Researcher: The target is ion-translocating oxidoreductase complex subunit G: MLKTIRKHGITLALFAAGSTGLTAAINQMTKTTIAEQASLQQKALFDQVLPAERYNNALAQSCYLVTAPELGKGEHRVYIAKQDDKPVAAVLEATAPDGYSGAIQLLVGADFNGTVLGTRVTEHHETPGLGDKIELRLSDWITHFAGKKISGADDAHWAVKKDGGDFDQFTGATITPRAVVNAVKRAGLYAQTLPAQLSQLPACGE

The starting nanobody is: EVQLVESGGGVVQPGGSLRLSCVASRITIKDDSMAWYRQTPGNQRDWLATIVSNGYPRYADSVKGRFTVSRDNAKNTVYLQMNSLRPEDTALYYCRDVTNDYWGQGTLVTVSS

Backbone model:
């Protein structure tokens, strides 16, 4: 009688321990996989806005916090690309506040001489079939910033064609591409000022 | 050798103005980002203002609205116009070629009542 009860109690304890251990192992592997996927997504975005051959530092770890009107309201992240510890370019979070359906979030790669190296939209609420052509999956329009230089705040070429500049607007949708073009201009102008102030910028939190 | 020479420092009363100059020699600065810093004894150099090659300026919050950075590429010179000076603006002021990482020797500004 007691031997049978003890045997079933030990058996239940072993199943409980094994089940708990398996659950913990699965949870740990799932957390690691989610973190790896998020890191790969960030790396893919960085590669789209900044040529990887330009720098040799860990870009994701070279993160600073800025508050600058050029980038939009609030605090934004900037990532400093370095070649042998010399800053050569930046990746900037930027907000276009004046999209048709609200704010548009951008990632802008720029060097420190006014050249935009790449731009990608990270979040928006623009109208499907009209303003959503800012997305790379729907149009290559967003790729046309790469390699273009902003000559200054008064650069008339840095505008949509309807405003006298060089960037196409969309049929039936001028507000959305105008908002993006202007935000990229502001980000590219701001980026040139970053190297002088880097020692005074707070690092991003972990 | 490349030299950046600051001038225009001196003693001024609170509320006064000074104009600093930074003249570059043996380097042409027209394509460079230039900046101004200041330093008090025992502290690190503080960034004050940047002017990029195309004339776009940026200022630290502590001096925004009071200081104006400008450049004259024909004279290979950068300026810092300092207005509404306060005693806490007393420091050694440095010019930097940020693009090439050259520093001047500094010019002293003293603001005292």
């Amino acid at each position: 009688m007691l031997k049978t009860i003890r045997k079933h109690g030990i058996t239940l304890a072993l199943f409980a321990a094994g089940s708990t251990g398996l659950t913990a192992a699965i949870n740990q592997m799932t957390k690691t996989t989610i973190a790896e996927q998020a890191s790969l997504q960030q790396k893919a975005l960085f590669d789209q806005v900044l040529p990887a051959e330009r720098y040799n530092n860990a870009l994701a770890q070279s993160c600073y916090l800025v508050t600058a009107p050029e980038l939009g309201k609030g605090e934004h992240r900037v990532y400093i690309a370095k070649q042998d510890d010399k800053p050569v370019a930046a990746v900037l979070e930027a907000t276009a506040p004046d999209g048709y359906s609200g704010a548009i979030q951008l990632l802008v790669g720029a060097d420190f001489n006014g050249t935009v190296l790449g731009t990608r939209v990270t979040e928006h609420h623009e109208t499907p079939g009209l303003g959503d052509k800012i997305e790379l999956r729907l149009s290559d329009w967003i790729t046309h910033f790469a390699g273009k230089k902003i000559s200054g705040a008064d650069d008339a070429h840095w505008a949509v064609k309807k405003d006298g500049g060089d960037f196409d607007q969309f049929t039936g949708a001028t507000i959305t591409p105008r908002a993006v073009v202007n935000a990229v201009k502001r980000a590219g102008l701001y980026a040139q000022t970053l190297p002088a102030q880097l020692s005074q910028l707070p690092a991003c939190g972990e | 050798e490349v030299q950046l020479v600051e001038s225009g420092g001196g003693v001024v009363q609170p509320g006064g103005s000074l104009r600093l100059s930074c003249v570059a020699s043996r380097i042409t600065i027209k394509d460079d980002s230039m900046a101004w810093y200041r330093q008090t004894p025992g502290n690190q150099r503080d960034w004050l203002a940047t002017i990029v090659s195309n004339g776009y300026p940026r200022y630290a919050d502590s001096v925004k609205g009071r200081f104006t950075v400008s450049r004259d590429n024909a004279k290979n010179t950068v300026y810092l116009q300092m207005n509404s000076l306060r005693p806490e603006d007393t420091a050694l002021y440095y010019c930097r070629d940020v693009t090439n990482d050259y520093w001047g020797q500094g010019t002293l500004v003293t603001v005292s009542s």

Modeller: All structures and binding effects here are predicted, not measured.

Researcher: The first trial is R96W in the binder's CDR3, numbering sequentially along each chain. Is the variant predicted to hold onto the target as well as before?

Modeller: No, far less well. R96 only grazes target P195 and A196, yet with tryptophan there the complex cannot be modelled reliably. So little contact doesn't explain the drop, though arginine might support the nanobody's own structure.

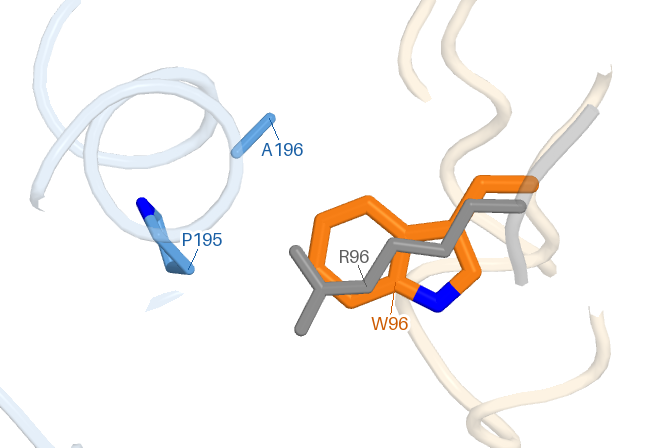
R96W near target P195 and A196, with the old side chain gray, the new one orange and target residues blue. Each close-up shows one of several predicted models, with close polar atoms joined by dashes; the text counts only contacts that most of the models share.

Researcher: Would R58M, in CDR2, make a stronger or a weaker candidate?

Modeller: A much weaker one, the prediction suggests. Binder R58 forms a salt bridge with target E70 and rests against Y190 and T193. Methionine is long and flexible too, but uncharged, and the variant has no dependable binding position. Losing the charge pair is a plausible cause.

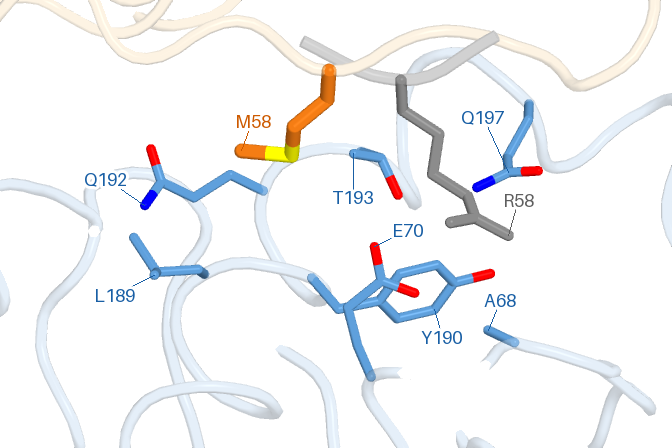
R58M with target E70, Y190, T193 and neighbouring residues.

Researcher: What is the expected affinity change for Y56L, also in CDR2?

Modeller: A large decrease. Binder Y56 hydrogen-bonds to target E70 and lies against L189 and T193. Leucine keeps a hydrophobic surface but has neither ring nor hydroxyl, and no convincing complex emerges. This trial alone can't say which feature matters more.

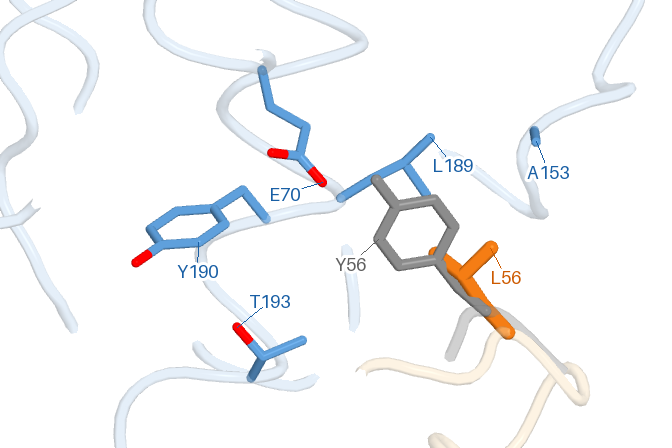
Y56L with target E70, L189, Y190 and T193.

Researcher: With R58K, does the modelled binder keep its grip?

Modeller: Yes, and it grips better. Lysine preserves the salt bridge to target E70 and the contacts with Y190 and T193, and also packs against E70 itself. Its shorter side chain and compact charged tip may fit more snugly than arginine's broad, flat end. R58K is carried forward as the current lead.

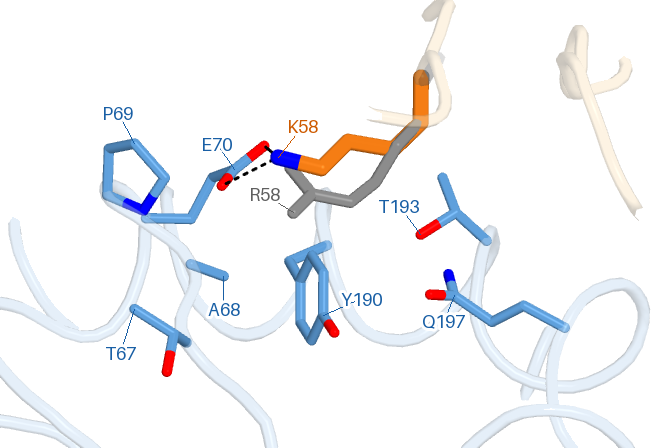
R58K with target P69, E70, Y190 and T193.

Researcher: Does K58V look stronger or weaker than that lead?

Modeller: It is predicted to be far weaker. Valine still touches target Y190 and T193, but loses both the salt bridge and the packing with E70. Elsewhere, binder T50 gains contact with T193, while Y56 loses a contact it has with target A153 in the current lead. As with methionine, nonpolar surface seems a poor substitute for the positive charge.

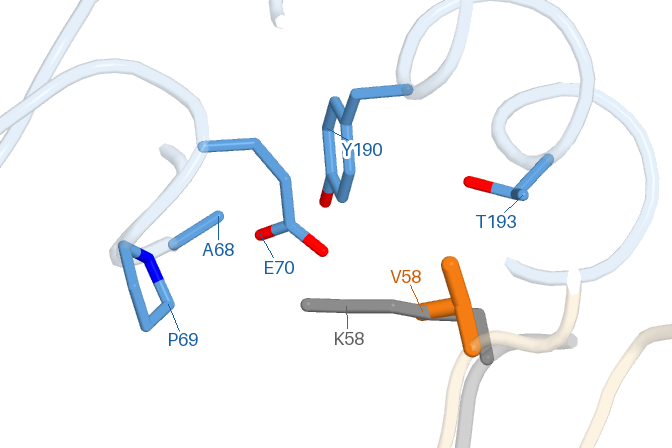
K58V with target E70, Y190 and T193.

Researcher: How is affinity expected to respond to R96V?

Modeller: It falls sharply, and the binder's placement becomes uncertain. Both small valine and bulky tryptophan fare badly, so excess size can't be the whole story. Arginine's charge or shape may matter in a way its faint contact with target P195 and A196 doesn't reveal.

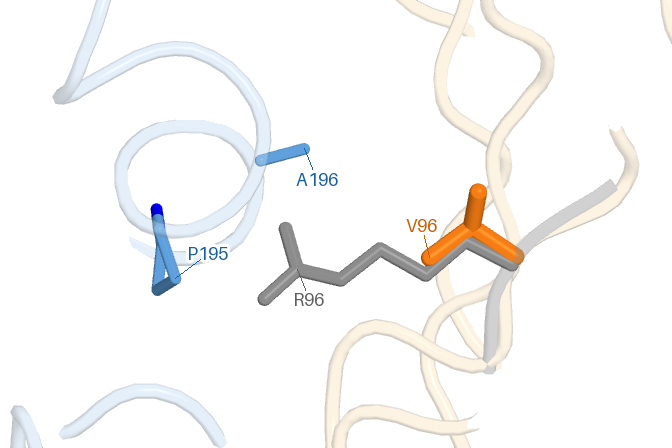
R96V, overlaid on the earlier design's pose, near target P195 and A196.

Researcher: Is Y56T predicted to hold on as well as the current lead?

Modeller: No, much less well, with no trustworthy bound arrangement. The binder's tyrosine spans target A153, L189 and T193 while bonding to E70. Threonine has a hydroxyl too, but so close to the backbone that it probably can't reach the glutamate, and it offers much less packing surface.

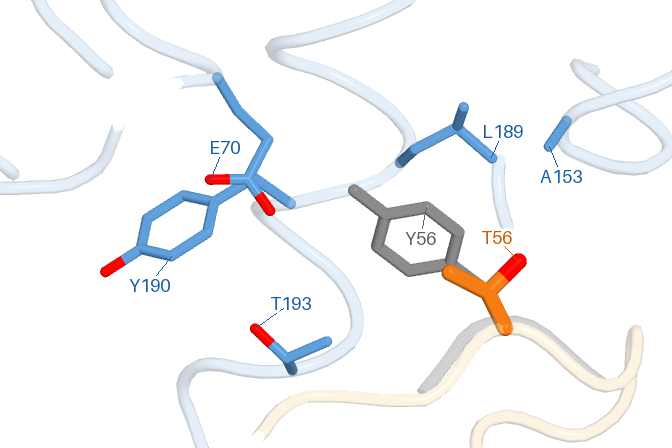
Y56T, overlaid on the earlier design's pose, with target E70, A153, L189 and T193.

Researcher: Would S33D, in CDR1, strengthen or weaken the candidate?

Modeller: It weakens predicted binding greatly. Binder S33 just brushes target Q192, and the aspartate variant finds no convincing place on the target. The contacts offer no explanation, although a carboxylate can be costly where binding shields it from water without supplying a partner.

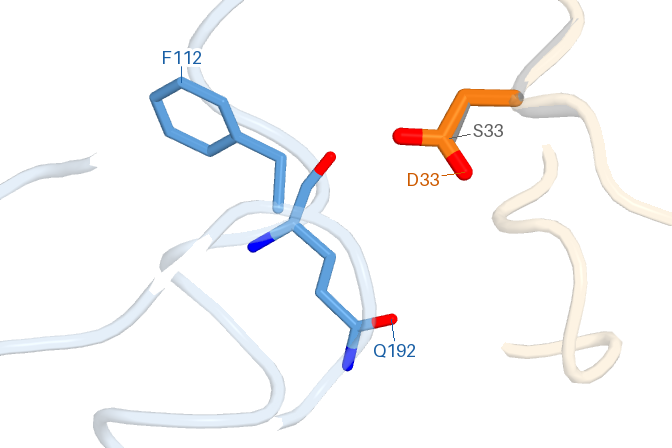
S33D, overlaid on the earlier design's pose, near target F112 and Q192.

Researcher: What does T99Y, in CDR3, do to the expected affinity?

Modeller: It lowers it considerably. Binder T99 makes only glancing contact with K86, on a target strand, and with tyrosine the bound structure is uncertain. The large ring might crowd this edge or reshape CDR3, but the contacts can't settle that.

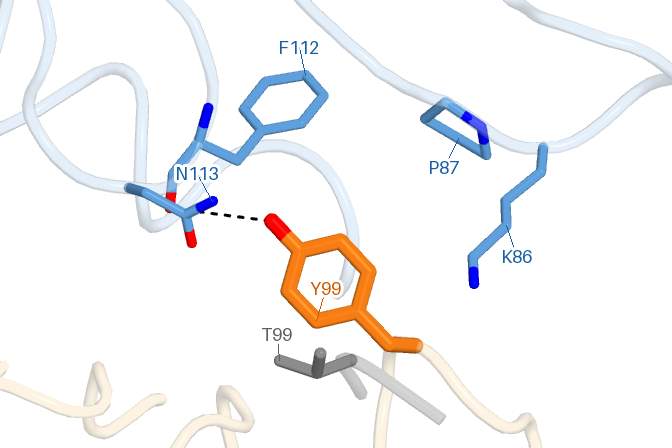
T99Y near target K86, P87, F112 and N113.

Researcher: Does the Y56F variant stay as firmly attached in the prediction?

Modeller: No, its hold is far poorer. Phenylalanine still packs against target L189 and T193 and touches E70, but the hydrogen bond to E70 and the contact with A153 disappear. Since only the hydroxyl is removed, this is the clearest sign that the ring alone is insufficient.

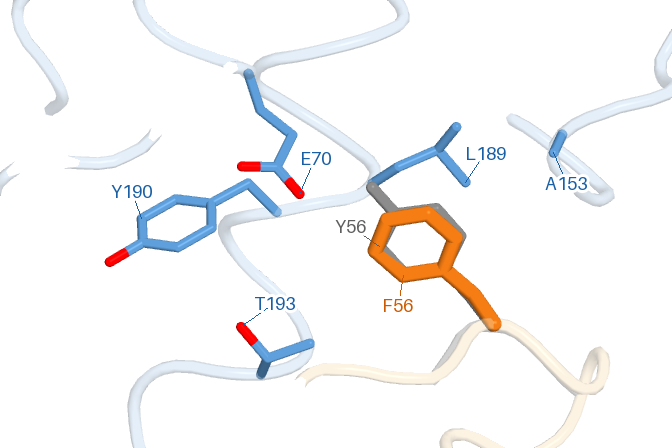
Y56F with target E70, A153, L189 and T193.

Researcher: And would Y56W be a stronger or a weaker prospect?

Modeller: Much weaker, as modelled. Tryptophan covers target E70, L189, Y190 and T193, and binder N54 gains a hydrogen bond to the backbone of target S151. However, the A153 contact goes, and the indole NH doesn't take over the bond to E70. Taken together, these replacements suggest that the site needs tyrosine's pairing of a ring with a hydroxyl at its far end.

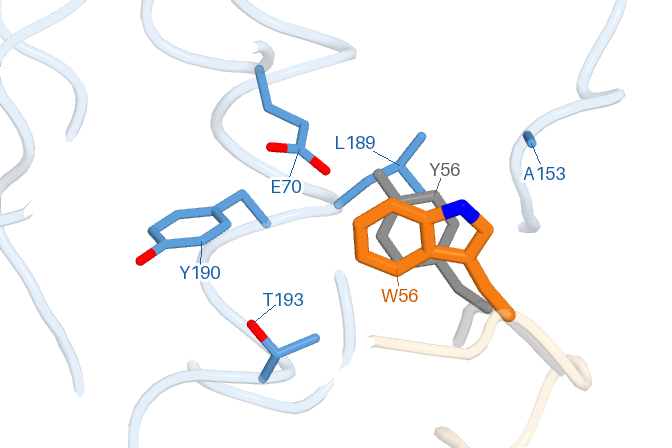
Y56W with target E70, A153, L189, Y190 and T193.

Researcher: What affinity shift is expected from N54D, in CDR2?

Modeller: A decrease. Binder N54 sits against S151 and G152 in a target loop, whereas aspartate keeps only G152. The side chains are similar in shape, but aspartate adds negative charge and cannot donate a hydrogen bond, which probably suits the loop's backbone carbonyls poorly.

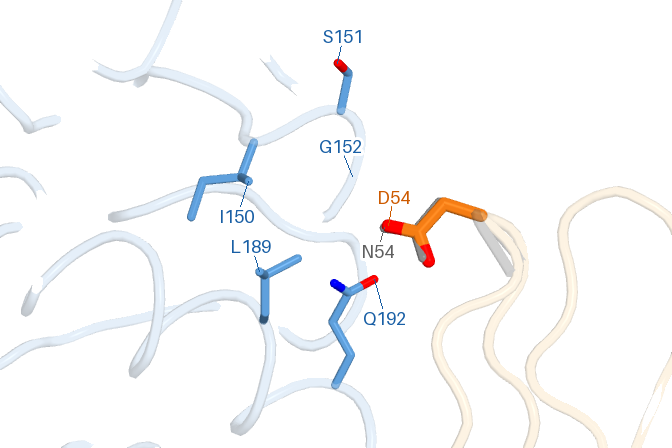
N54D with target I150, S151, G152 and Q192.

Researcher: Is V52A, in the same CDR, predicted to hold on as well as the current lead?

Modeller: Yes, better still. Alanine touches target Q192 just as valine does, and the gains appear among its neighbours. Binder T50 picks up contact with target T193, and N54 forms hydrogen bonds to Q192 and the backbone of I150. Trimming the side chain may let CDR2 settle closer to the target. The current lead becomes V52A/R58K.

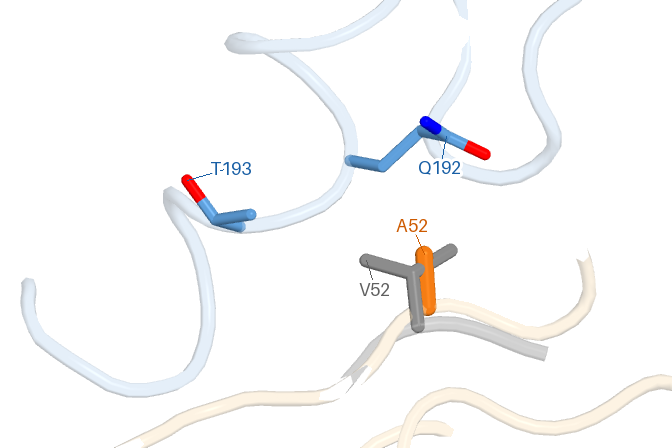
V52A with target Q192 and T193.

Researcher: On that background, is K58L a stronger or a weaker candidate?

Modeller: Far weaker, by the prediction. Leucine retains target Y190 and T193 but gives up E70. Binder Y56 also loses its hydrogen bond to E70, and N54 its contact with target G152. Methionine, valine and leucine all lack the positive charge, and this result suggests that the salt bridge also helps keep neighbouring contacts aligned.

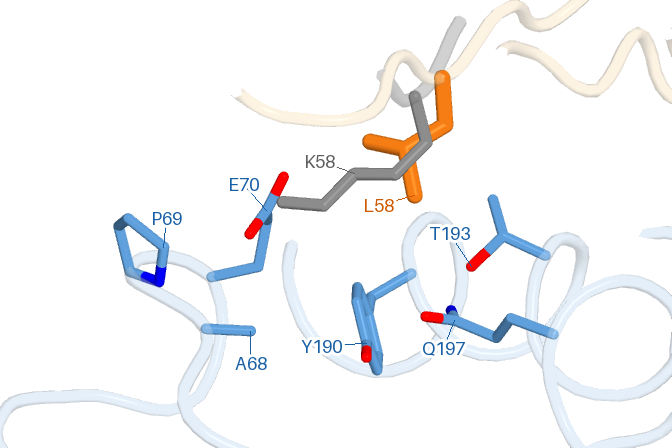
K58L with target E70, Y190 and T193.

Researcher: What is the expected effect of S33T on affinity?

Modeller: None to speak of. Threonine keeps serine's light touch on target Q192 and just reaches F112. An extra methyl group seems tolerated where aspartate is not, perhaps because the side chain stays neutral and keeps a hydroxyl. The current lead keeps S33.

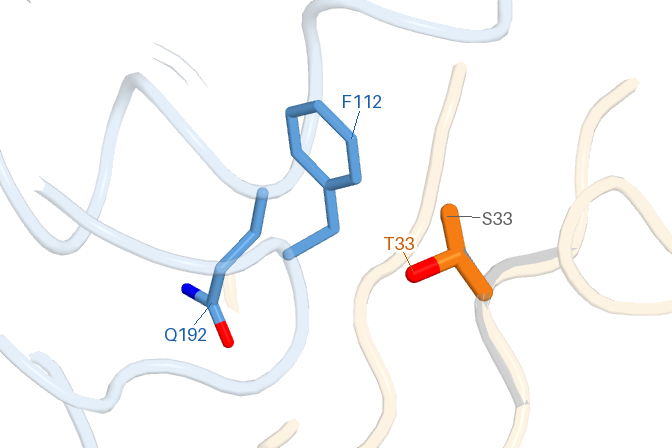
S33T near target F112 and Q192.

Researcher: Which design comes out best overall?

Modeller: V52A/R58K, which is predicted to bind far better than the starting nanobody and has a confidently modelled interface. Its sequence is: EVQLVESGGGVVQPGGSLRLSCVASRITIKDDSMAWYRQTPGNQRDWLATIASNGYPKYADSVKGRFTVSRDNAKNTVYLQMNSLRPEDTALYYCRDVTNDYWGQGTLVTVSS

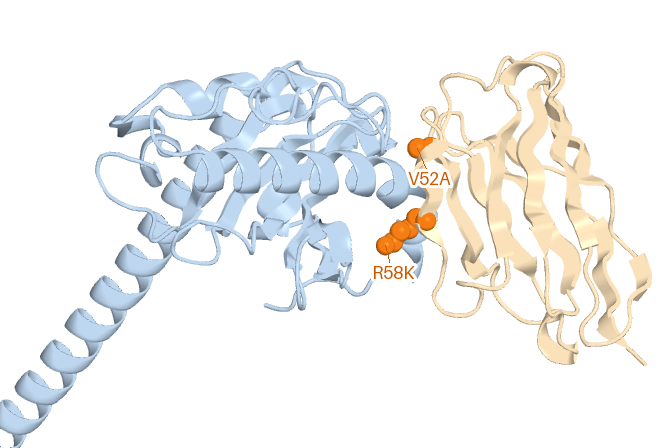
The final complex, with the target pale blue, the binder pale orange and the side chains that differ from the start as orange spheres.

Researcher: So what does this target want from a binder?

Modeller: The predictions favor a CDR2 that engages target E70 with both a charge and a hydrogen bond while packing against the helical surface around L189, Y190 and T193. That means a positive side chain at binder position 58, preferably lysine, and tyrosine at 56. They also favor small alanine at 52 and neutral asparagine at 54, whose amide bonds to target Q192 and the backbone of I150.

Binder Y37, W47, T50 and V98 complete the modelled interface around target A196. Y37 hydrogen-bonds to that residue's backbone, W47 packs on A196 and Q197 and bonds through its own backbone to Q200, T50 touches T193 and A196, and V98 covers P195 and A196. None of these is varied, so their best side chains remain unknown.

The predictions argue against nonpolar residues at binder position 58, replacing Y56 even with another aromatic, and aspartate at 33 or 54, while serine and threonine do about equally well at 33. They also favor leaving R96 and T99 alone, despite how little either touches the target.